Side chain choices for a minibinder against a Bacteroidales AbiEi family antitoxin

The surface this binder covers is a mostly helical patch, with an adjoining loop, near the C-terminal end of the target sequence. Leucines, a proline and a tyrosine give it a hydrophobic middle, bordered by glutamates and asparagines. The target is a Bacteroidales protein containing an AbiEi family antitoxin domain, of the kind found in type IV toxin-antitoxin systems, and the sequence used may be just one domain of it.

Target sequence: MMLIKKTPSIKSAILRRIEESPEHSIFFINDFVELGSMETVRKVLQQARLLGLVSHVAHGIYVKPMQSRFGEVPPPLEKIAKEIAQRDRVEIMPTGSTAANILGLSTQIPMVVSYLTTGSSRTIKIGKRAIKFRHAAPRNFAYEGTTIPLVVQALKDLETENIGERELSALYQYLSNAQDKDTFLKDILLVPQWIQNLVKPIITNIQNETLATI

Starting binder, 67 residues: SRALRRLRRILREARRRRAAGERSPQADSLMRETARYIREALKQSGREADEIRSVGIQALLDRLKLQ

Computed backbone of the complex, before any changes:
Amino acid sequence: MMLIKKTPSIKSAILRRIEESPEHSIFFINDFVELGSMETVRKVLQQARLLGLVSHVAHGIYVKPMQSRFGEVPPPLEKIAKEIAQRDRVEIMPTGSTAANILGLSTQIPMVVSYLTTGSSRTIKIGKRAIKFRHAAPRNFAYEGTTIPLVVQALKDLETENIGERELSALYQYLSNAQDKDTFLKDILLVPQWIQNLVKPIITNIQNETLATI
Amino acid sequence: SRALRRLRRILREARRRRAAGERSPQADSLMRETARYIREALKQSGREADEIRSVGIQALLDRLKLQ
Repeated sequence: MMLIKKTPSIKSAILRRIEESPEHSIFFINDFVELGSMETVRKVLQQARLLGLVSHVAHGIYVKPMQSRFGEVPPPLEKIAKEIAQRDRVEIMPTGSTAANILGLSTQIPMVVSYLTTGSSRTIKIGKRAIKFRHAAPRNFAYEGTTIPLVVQALKDLETENIGERELSALYQYLSNAQDKDTFLKDILLVPQWIQNLVKPIITNIQNETLATI
Repeated sequence: SRALRRLRRILREARRRRAAGERSPQADSLMRETARYIREALKQSGREADEIRSVGIQALLDRLKLQ
């Protein structure tokens, strides 16, 4: 009598990984190609989609759905963008209206979230929204922290004629709450002069308050 | 300098109106004018531009902290 050693099917292996993953986990087709051909993996993911176990987000990208009383809650585009960057082993940072929104200079949520990348430029459509990656020179990624480069991208999106009390308040609040303040004095040396002129006095004020509380 | 003296006069007037105990649209207007001085100085260099930015930004930050 022969011992039957059962290797899990490609389908059962994929379904198990989906089951064990938290809600809003992102799955790329490339996550499963060690299990079988691209065609086989795609067919299994399509079956999982029909069963409601995953939702299709974009070409080759699936999500473990999160349900609410108002239907499925889509994952934040920022999560998807970061996981694409991790898969592709590139760096990204927010730019344009996306950076301005994060900083608090705009209350509108952009339909297109935009990033600078060390990788190739491309746009990924996700329903009515999109993630846009724009290749940028390596000097844009030479910062030690993440706060100053975000401020740079947000301020480049804003015309200087629009800088007033509201914008200074948003800058002050964002810089005051940053977790990487120890990088500010080094990183500010890398920014355009007009941004240095605006932001240096704010950083100095925050640091003087910190010393006063010691 | 003329611009710096005008800015300091604007800031004294704004503080005086606020100290009179009323929320004032005129005080808000003076702060908007202060922001205009800052904007004009942002792309300039030199001691006067540096001081206009420093004085103006500090005044706006002080107002924001006091609410």

All structures and binding outcomes here are computer predictions, with nothing measured.

The binder uses its second and third helices. Helix 2 lies against the target loop around Glu161 and Ile163, while helix 3 presents Ile57, Leu60, Leu61 and Leu64 to the target's helices. Each design is compared with its parent, meaning the best design so far.

The first design is Arg53Tyr, in helix 3, where the arginine rests against target Asn197. Predicted affinity decreases sharply relative to the parent. The variant cannot be placed reliably on the target, so there are no new contacts to read. A rigid ring may fit poorly where a flexible arginine can bend aside.

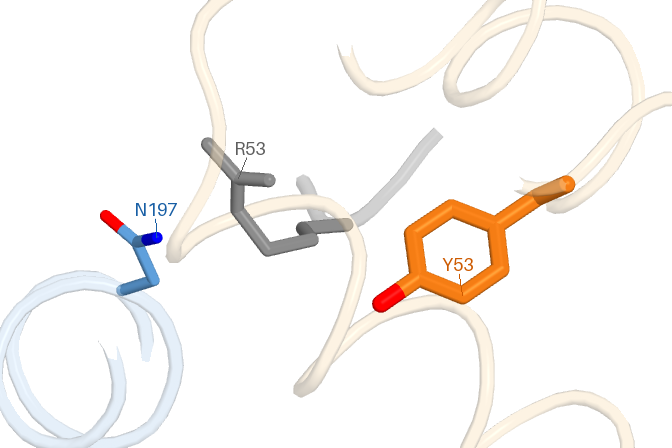
Arg53Tyr on the parent's pose beside target Asn197, with the old side chain in gray, the new one in orange and target residues in blue. Dashes in these pictures mark polar contacts in a single prediction; the text follows the consensus of the predictions, so the two can differ.

Next is Ile38Arg+Lys65Tyr. Ile38, in helix 2, only grazes target Leu168. Lys65, near the end of helix 3, lies against target Tyr172, hydrogen bonds to Asn205 and forms a salt bridge with Glu209. Computed binding strength seems far lower than for the parent, and no dependable complex emerges. Tyrosine cannot keep the salt bridge, and arginine brings charge close to a leucine, so either edit could be responsible.

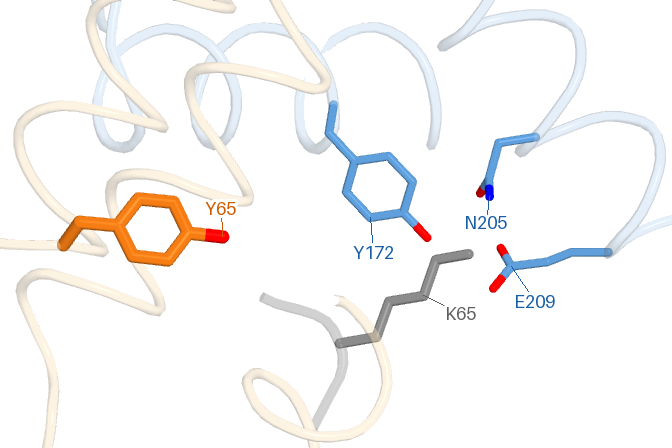
Lys65Tyr on the parent's pose, with target Tyr172, Asn205 and Glu209.

Arg53Ser+Leu61His shortens the side chain beside target Asn197 and replaces a leucine nestled among target Tyr172, Ile202 and Asn205. Basically, the pair pushes predicted binding a long way downward, leaving the binder's placement uncertain. A polar histidine plausibly suits that largely hydrophobic spot poorly, but its effect cannot be separated from the serine's.

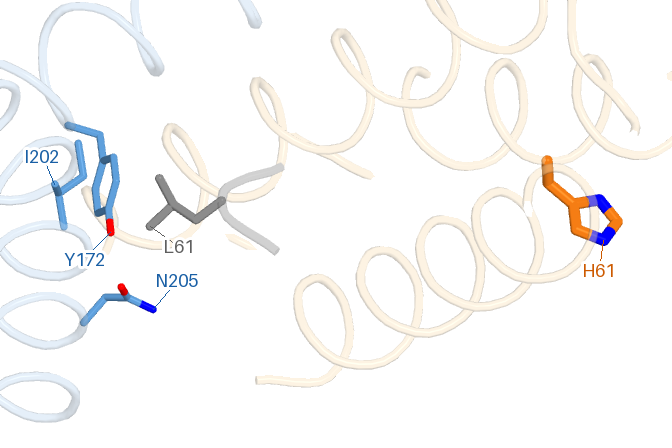
Leu61His on the parent's pose, among target Tyr172, Ile202 and Asn205.

Arg53Phe exchanges the arginine next to target Asn197 for a nonpolar ring. Against the target, this is predicted to make a worse binder, though the drop is smaller than with tyrosine. Again the modelled arrangement is unreliable. Since both rings lose ground, tyrosine's hydroxyl is unlikely to be the whole problem, and aromatic bulk is the shared suspect.

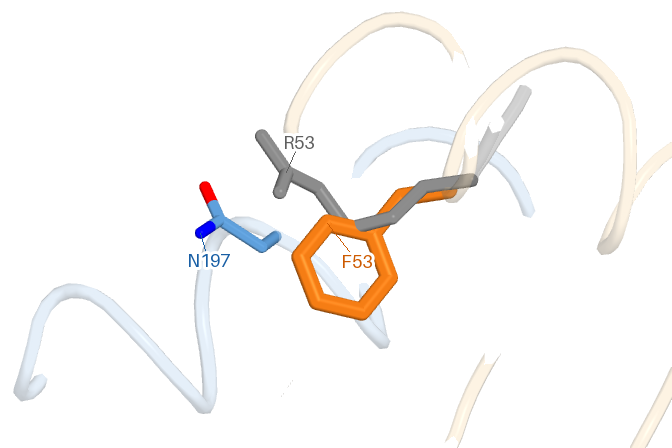
Arg53Phe beside target Asn197.

Lys65Asn changes only the lysine that reaches target Tyr172, Asn205 and Glu209. After this edit, the binder is expected to show a loss in affinity, so the starting sequence remains the parent. No trustworthy contacts are available, but asparagine is short and neutral, and probably gives up both the reach along the tyrosine and the attraction to the glutamate.

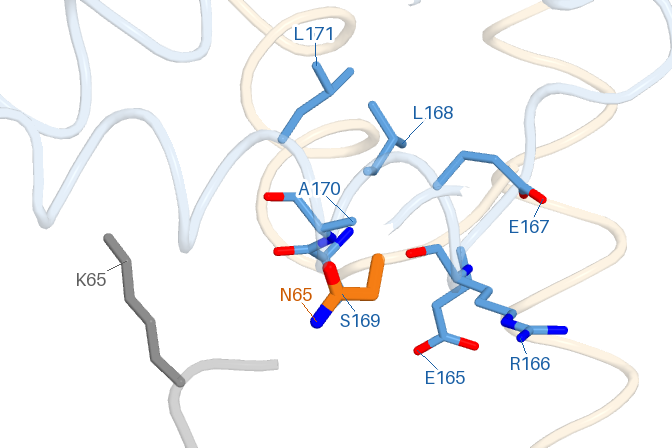
Lys65Asn on the parent's pose, with the target stretch from Glu165 to Leu171.

Asp28Pro sits early in helix 2, where the aspartate has no consistent contact with the target. Predicted affinity increases over the parent, and the edit is carried forward. Proline makes no lasting contact either, and binder Lys65 loses its packing against target Glu209, so the contacts do not explain the gain. Proline can be comfortable near the beginning of a helix and may help set the backbone there.

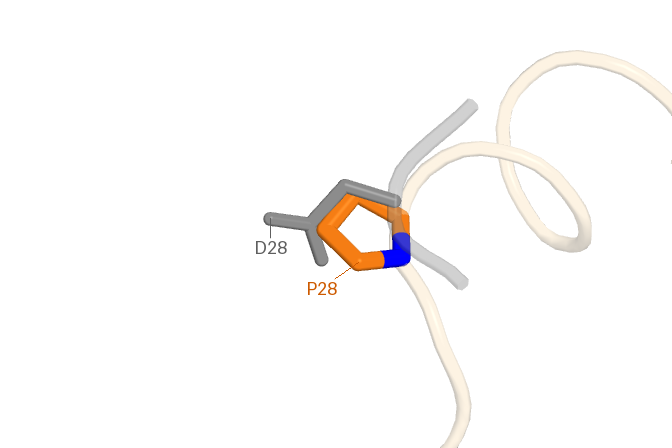
Asp28Pro in the binder, with no target residue near enough to draw.

Arg39Lys keeps a positive charge in helix 2. In the parent, the arginine leans on target Glu161 and Ile163 and hydrogen bonds to the Ile163 backbone. Modelled binding strength seems higher than for the parent, and Lys39 is kept.

The lysine lies against target Thr160 and Glu161, with its hydrogen bond going to the Glu161 backbone. Elsewhere, binder Lys43 gains a salt bridge to target Glu161, Lys65 regains its packing against target Glu209, and Leu42 stops packing against target Asn197. The slimmer side chain may let helix 2 settle more favorably along this acidic loop.

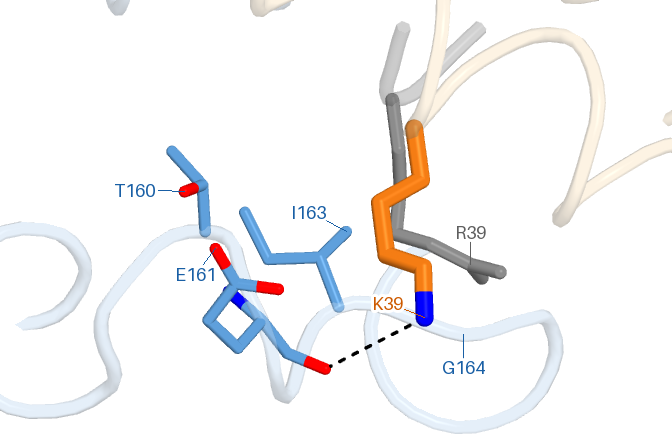
Arg39Lys with target Thr160, Glu161, Ile163 and Gly164.

Ile57Val trims one carbon from a helix 3 residue that sits against target Pro201 and Ile202. Basically, this sends predicted binding steeply downward. Valine still touches both residues, so the contacts alone do not account for the drop. Presumably isoleucine fills the space more completely, since touching the same partners need not mean fitting them equally well.

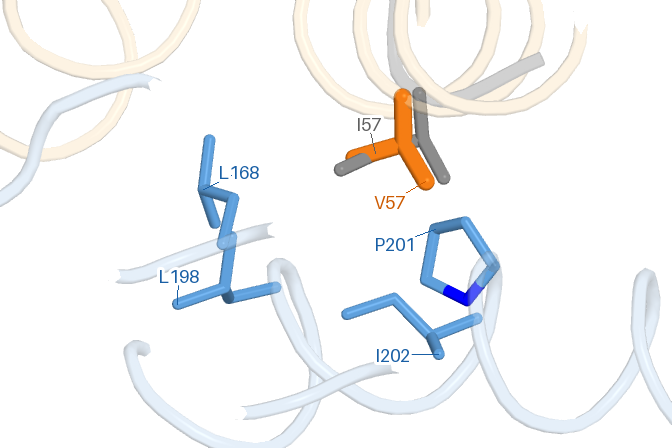
Ile57Val with target Leu168, Leu198, Pro201 and Ile202.

Met31Lys replaces a helix 2 methionine that lies along target Glu165. The prediction is a much worse binder, with no well-defined position on the target. A lysine beside a glutamate looks attractive on paper, but an ion pair needs suitable geometry to repay the cost of shedding water, and this site may not provide it.

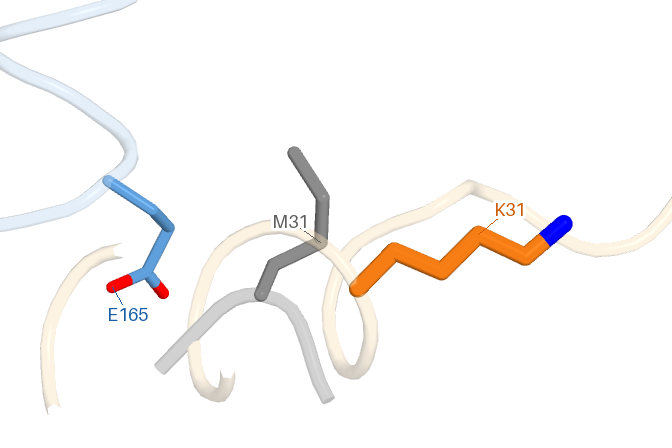
Met31Lys on the parent's pose, next to target Glu165.

Leu60Phe enlarges a helix 3 residue that contacts target Leu168. After the edit, the binder is expected to show a gain in affinity, and this becomes the parent. Phenylalanine keeps Leu168 and also reaches target Glu165, while binder Leu64 picks up target Tyr172. The broad ring probably covers more of the target helix while preserving the hydrophobic contact.

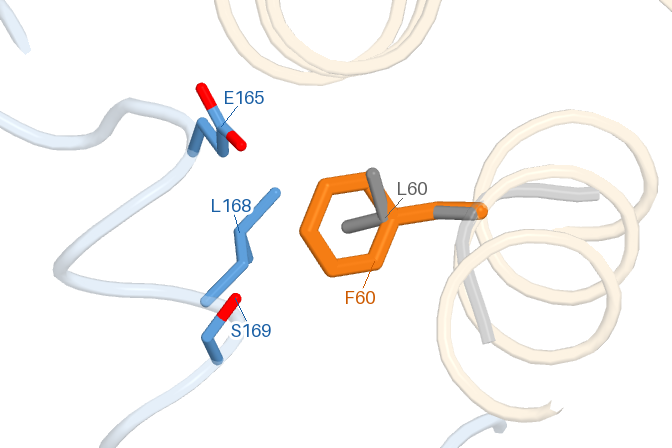
Leu60Phe with target Glu165, Leu168 and Ser169.

Asp50Arg reverses a charge early in helix 3, at a position with no regular partner on the target. Computed affinity decreases greatly from the parent's, and the complex is too uncertain to interpret. One possibility is that the new arginine crowds or repels the binder's own Arg53, about a helical turn away.

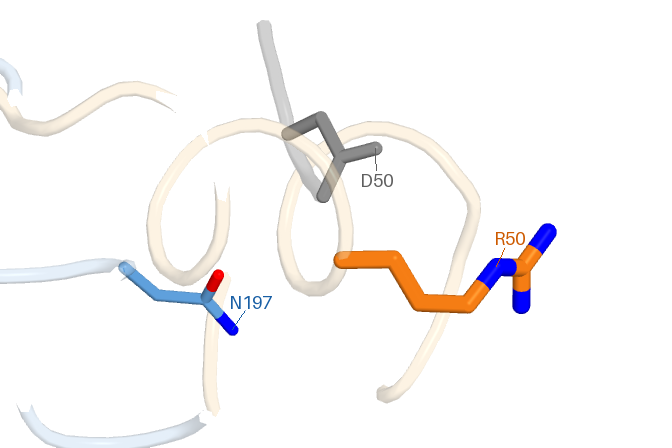
Asp50Arg on the parent's pose, near target Asn197.

Phe60Arg replaces the ring lying across target Glu165 and Leu168. Predicted binding strength seems far lower than for the parent, with no credible placement. Arginine could in principle pair with the glutamate, but the ranking of phenylalanine over leucine, with arginine faring badly, suggests that nonpolar cover for Leu168 matters more.

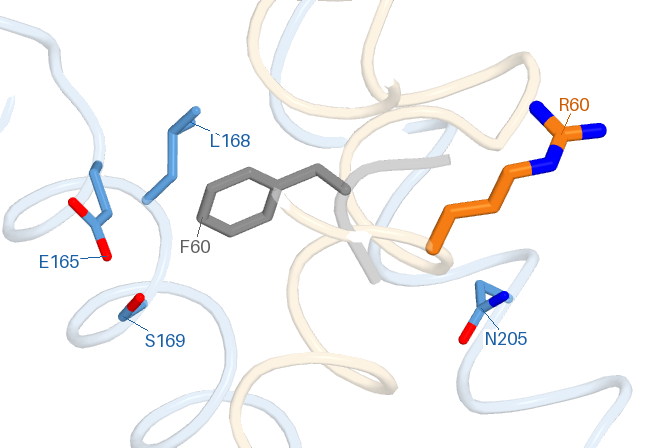
Phe60Arg on the parent's pose, with target Glu165, Leu168, Ser169 and Asn205.

Leu42Tyr+Leu61Ile edits both interface helices. Leu42 touches target Leu198, and Leu61 touches target Tyr172, Ile202 and Asn205. Basically, the combination pushes modelled binding downward.

Tyr42 keeps Leu198, adds target Thr160, Ile163 and Trp194, and makes a backbone hydrogen bond to Asn197. Binder Ile38 also settles against target Leu168. However, Ile61 lacks the Ile202 contact, and binder Lys43 trades its salt bridge with target Glu161 for packing against Trp194. Those losses may outweigh the broader footprint, although neither edit can be blamed alone.

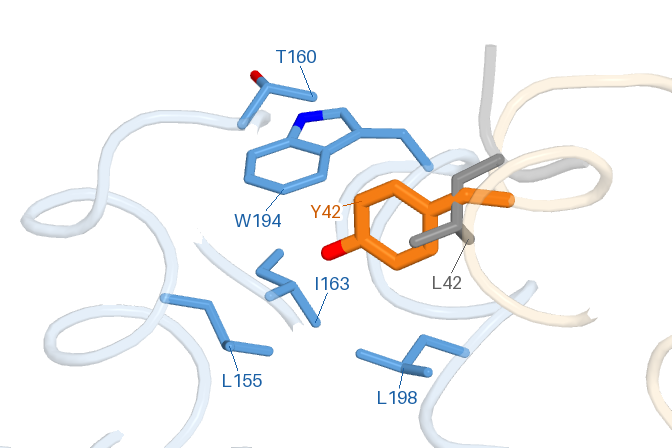
Leu42Tyr with target Leu155, Thr160, Ile163, Trp194 and Leu198.

Ile57Lys+Lys65Arg changes the isoleucine over target Pro201 and Ile202, together with the lysine that engages target Tyr172, Asn205 and Glu209. Against the target, this is computed to make a far worse binder, without a settled binding geometry. Arginine at least preserves the charge at 65, so burying a lysine at 57 is the likelier cause, but this design does not isolate it.

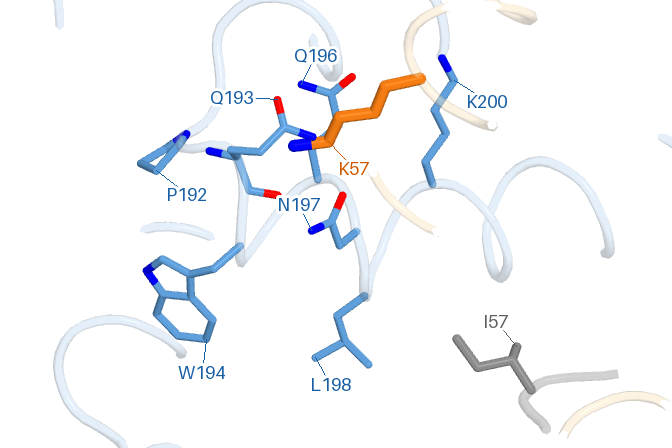
Ile57Lys on the parent's pose, with nearby target residues including Trp194, Asn197, Leu198 and Lys200.

Ile57Val now appears in the parent carrying Phe60, where the isoleucine still meets target Pro201 and Ile202. After the edit, the binder is predicted to show a large loss in affinity, and this time it cannot be positioned with confidence. The same result in two backgrounds supports the idea that this site needs isoleucine's full volume.

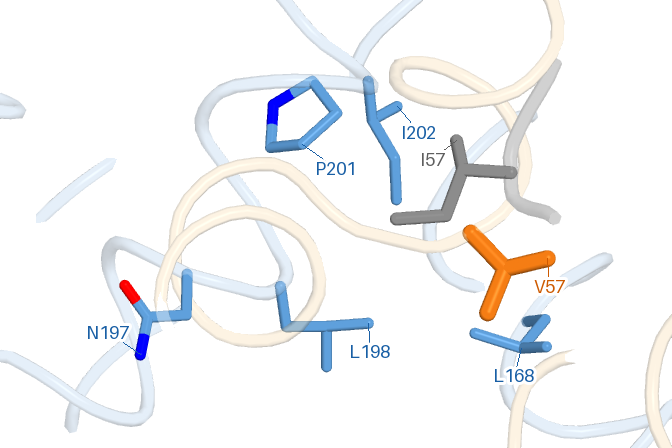
Ile57Val on the parent's pose, with target Leu168, Asn197, Leu198, Pro201 and Ile202.

Asp50Arg+Arg53Val edits neighboring turns of helix 3. Asp50 has no stable target contact, while Arg53 rests on target Asn197. Predicted affinity increases relative to the parent, and both edits are carried forward.

Arg50 now lies against Asn197, and Val53 only brushes Asn197 and Leu198. The gain comes even though binder Arg32 loses target Glu165, Leu64 loses target Ser169, and Lys39 loses its hydrogen bond to the target's Glu161 backbone. Asp50Arg alone does badly in the same parent, so its value depends on position 53. A small valine plausibly makes room, or removes repulsion, so that Arg50 can take over the Asn197 contact. What Arg53Val would do alone is untested.

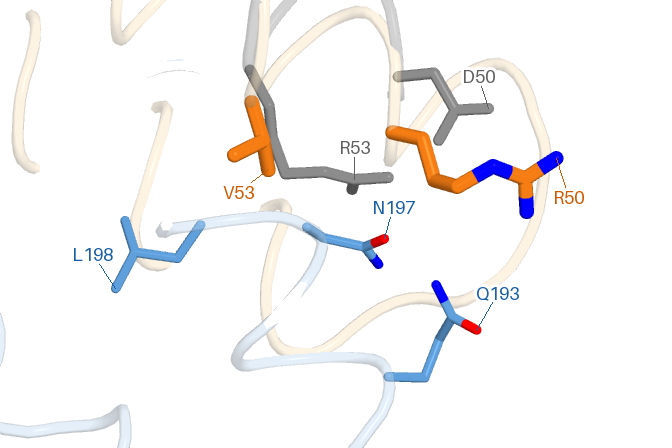
Asp50Arg+Arg53Val with target Gln193, Asn197 and Leu198.

Met31Glu+Arg50Ala replaces the methionine against target Glu165 and the arginine against target Asn197. Computed binding strength seems about level with the parent, which stays in place. Both new residues barely reach those partners, and binder Phe60 adds contact with target Ser169. Unless the edits offset each other, neither old contact is essential, which hints that removing Asp50 or Arg53 matters more than having Arg50. The contacts do not explain why glutamate at 31 is tolerated here when lysine fares so poorly in an earlier parent.

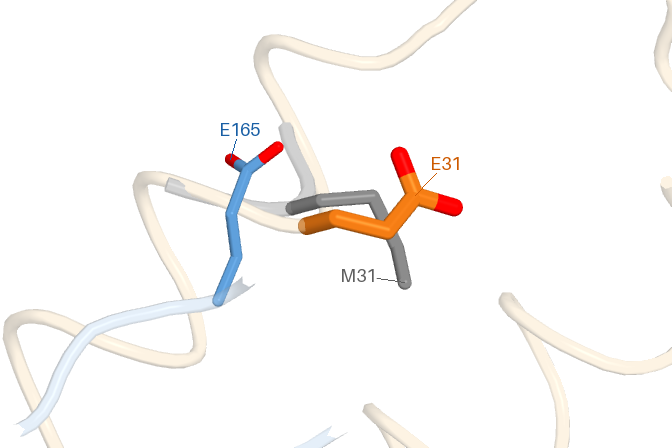
Met31Glu beside target Glu165.

The best design overall is Asp28Pro+Arg39Lys+Asp50Arg+Arg53Val+Leu60Phe. It is predicted to bind far better than the start, and its interface is modelled with confidence.

Final sequence: SRALRRLRRILREARRRRAAGERSPQAPSLMRETARYIKEALKQSGREAREIVSVGIQAFLDRLKLQ

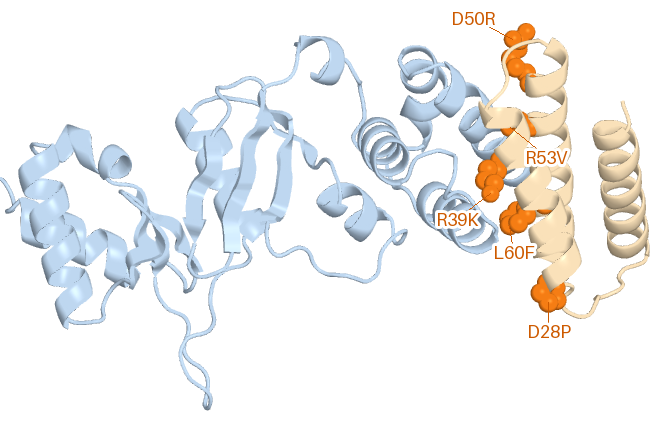
The whole final complex, with the target in pale blue, the binder in pale orange and side chains that differ from the start as orange spheres.

For this target, the predictions favor a closely fitted hydrophobic face on helix 3. That means Ile57 against target Leu198, Pro201 and Ile202, Phe60 across target Glu165 and Leu168, and Leu61 and Leu64 against target Tyr172, with Leu42 joining from helix 2. At the edges they favor lysines that reach glutamates: binder Lys39 and Lys43 for target Glu161, and Lys65 for target Glu209 and nearby Asn205. They also favor proline at binder position 28, and valine at 53 alongside arginine at 50, though alanine at 50 holds level when paired with Glu31.

The predictions argue against shrinking Ile57, putting charged or polar side chains into the hydrophobic face, and replacing Lys65 with a neutral residue. They also disfavor aromatic rings at 53, arginines at both 50 and 53, and lysine at 31, where a nearby opposite charge is not enough to make the edit pay.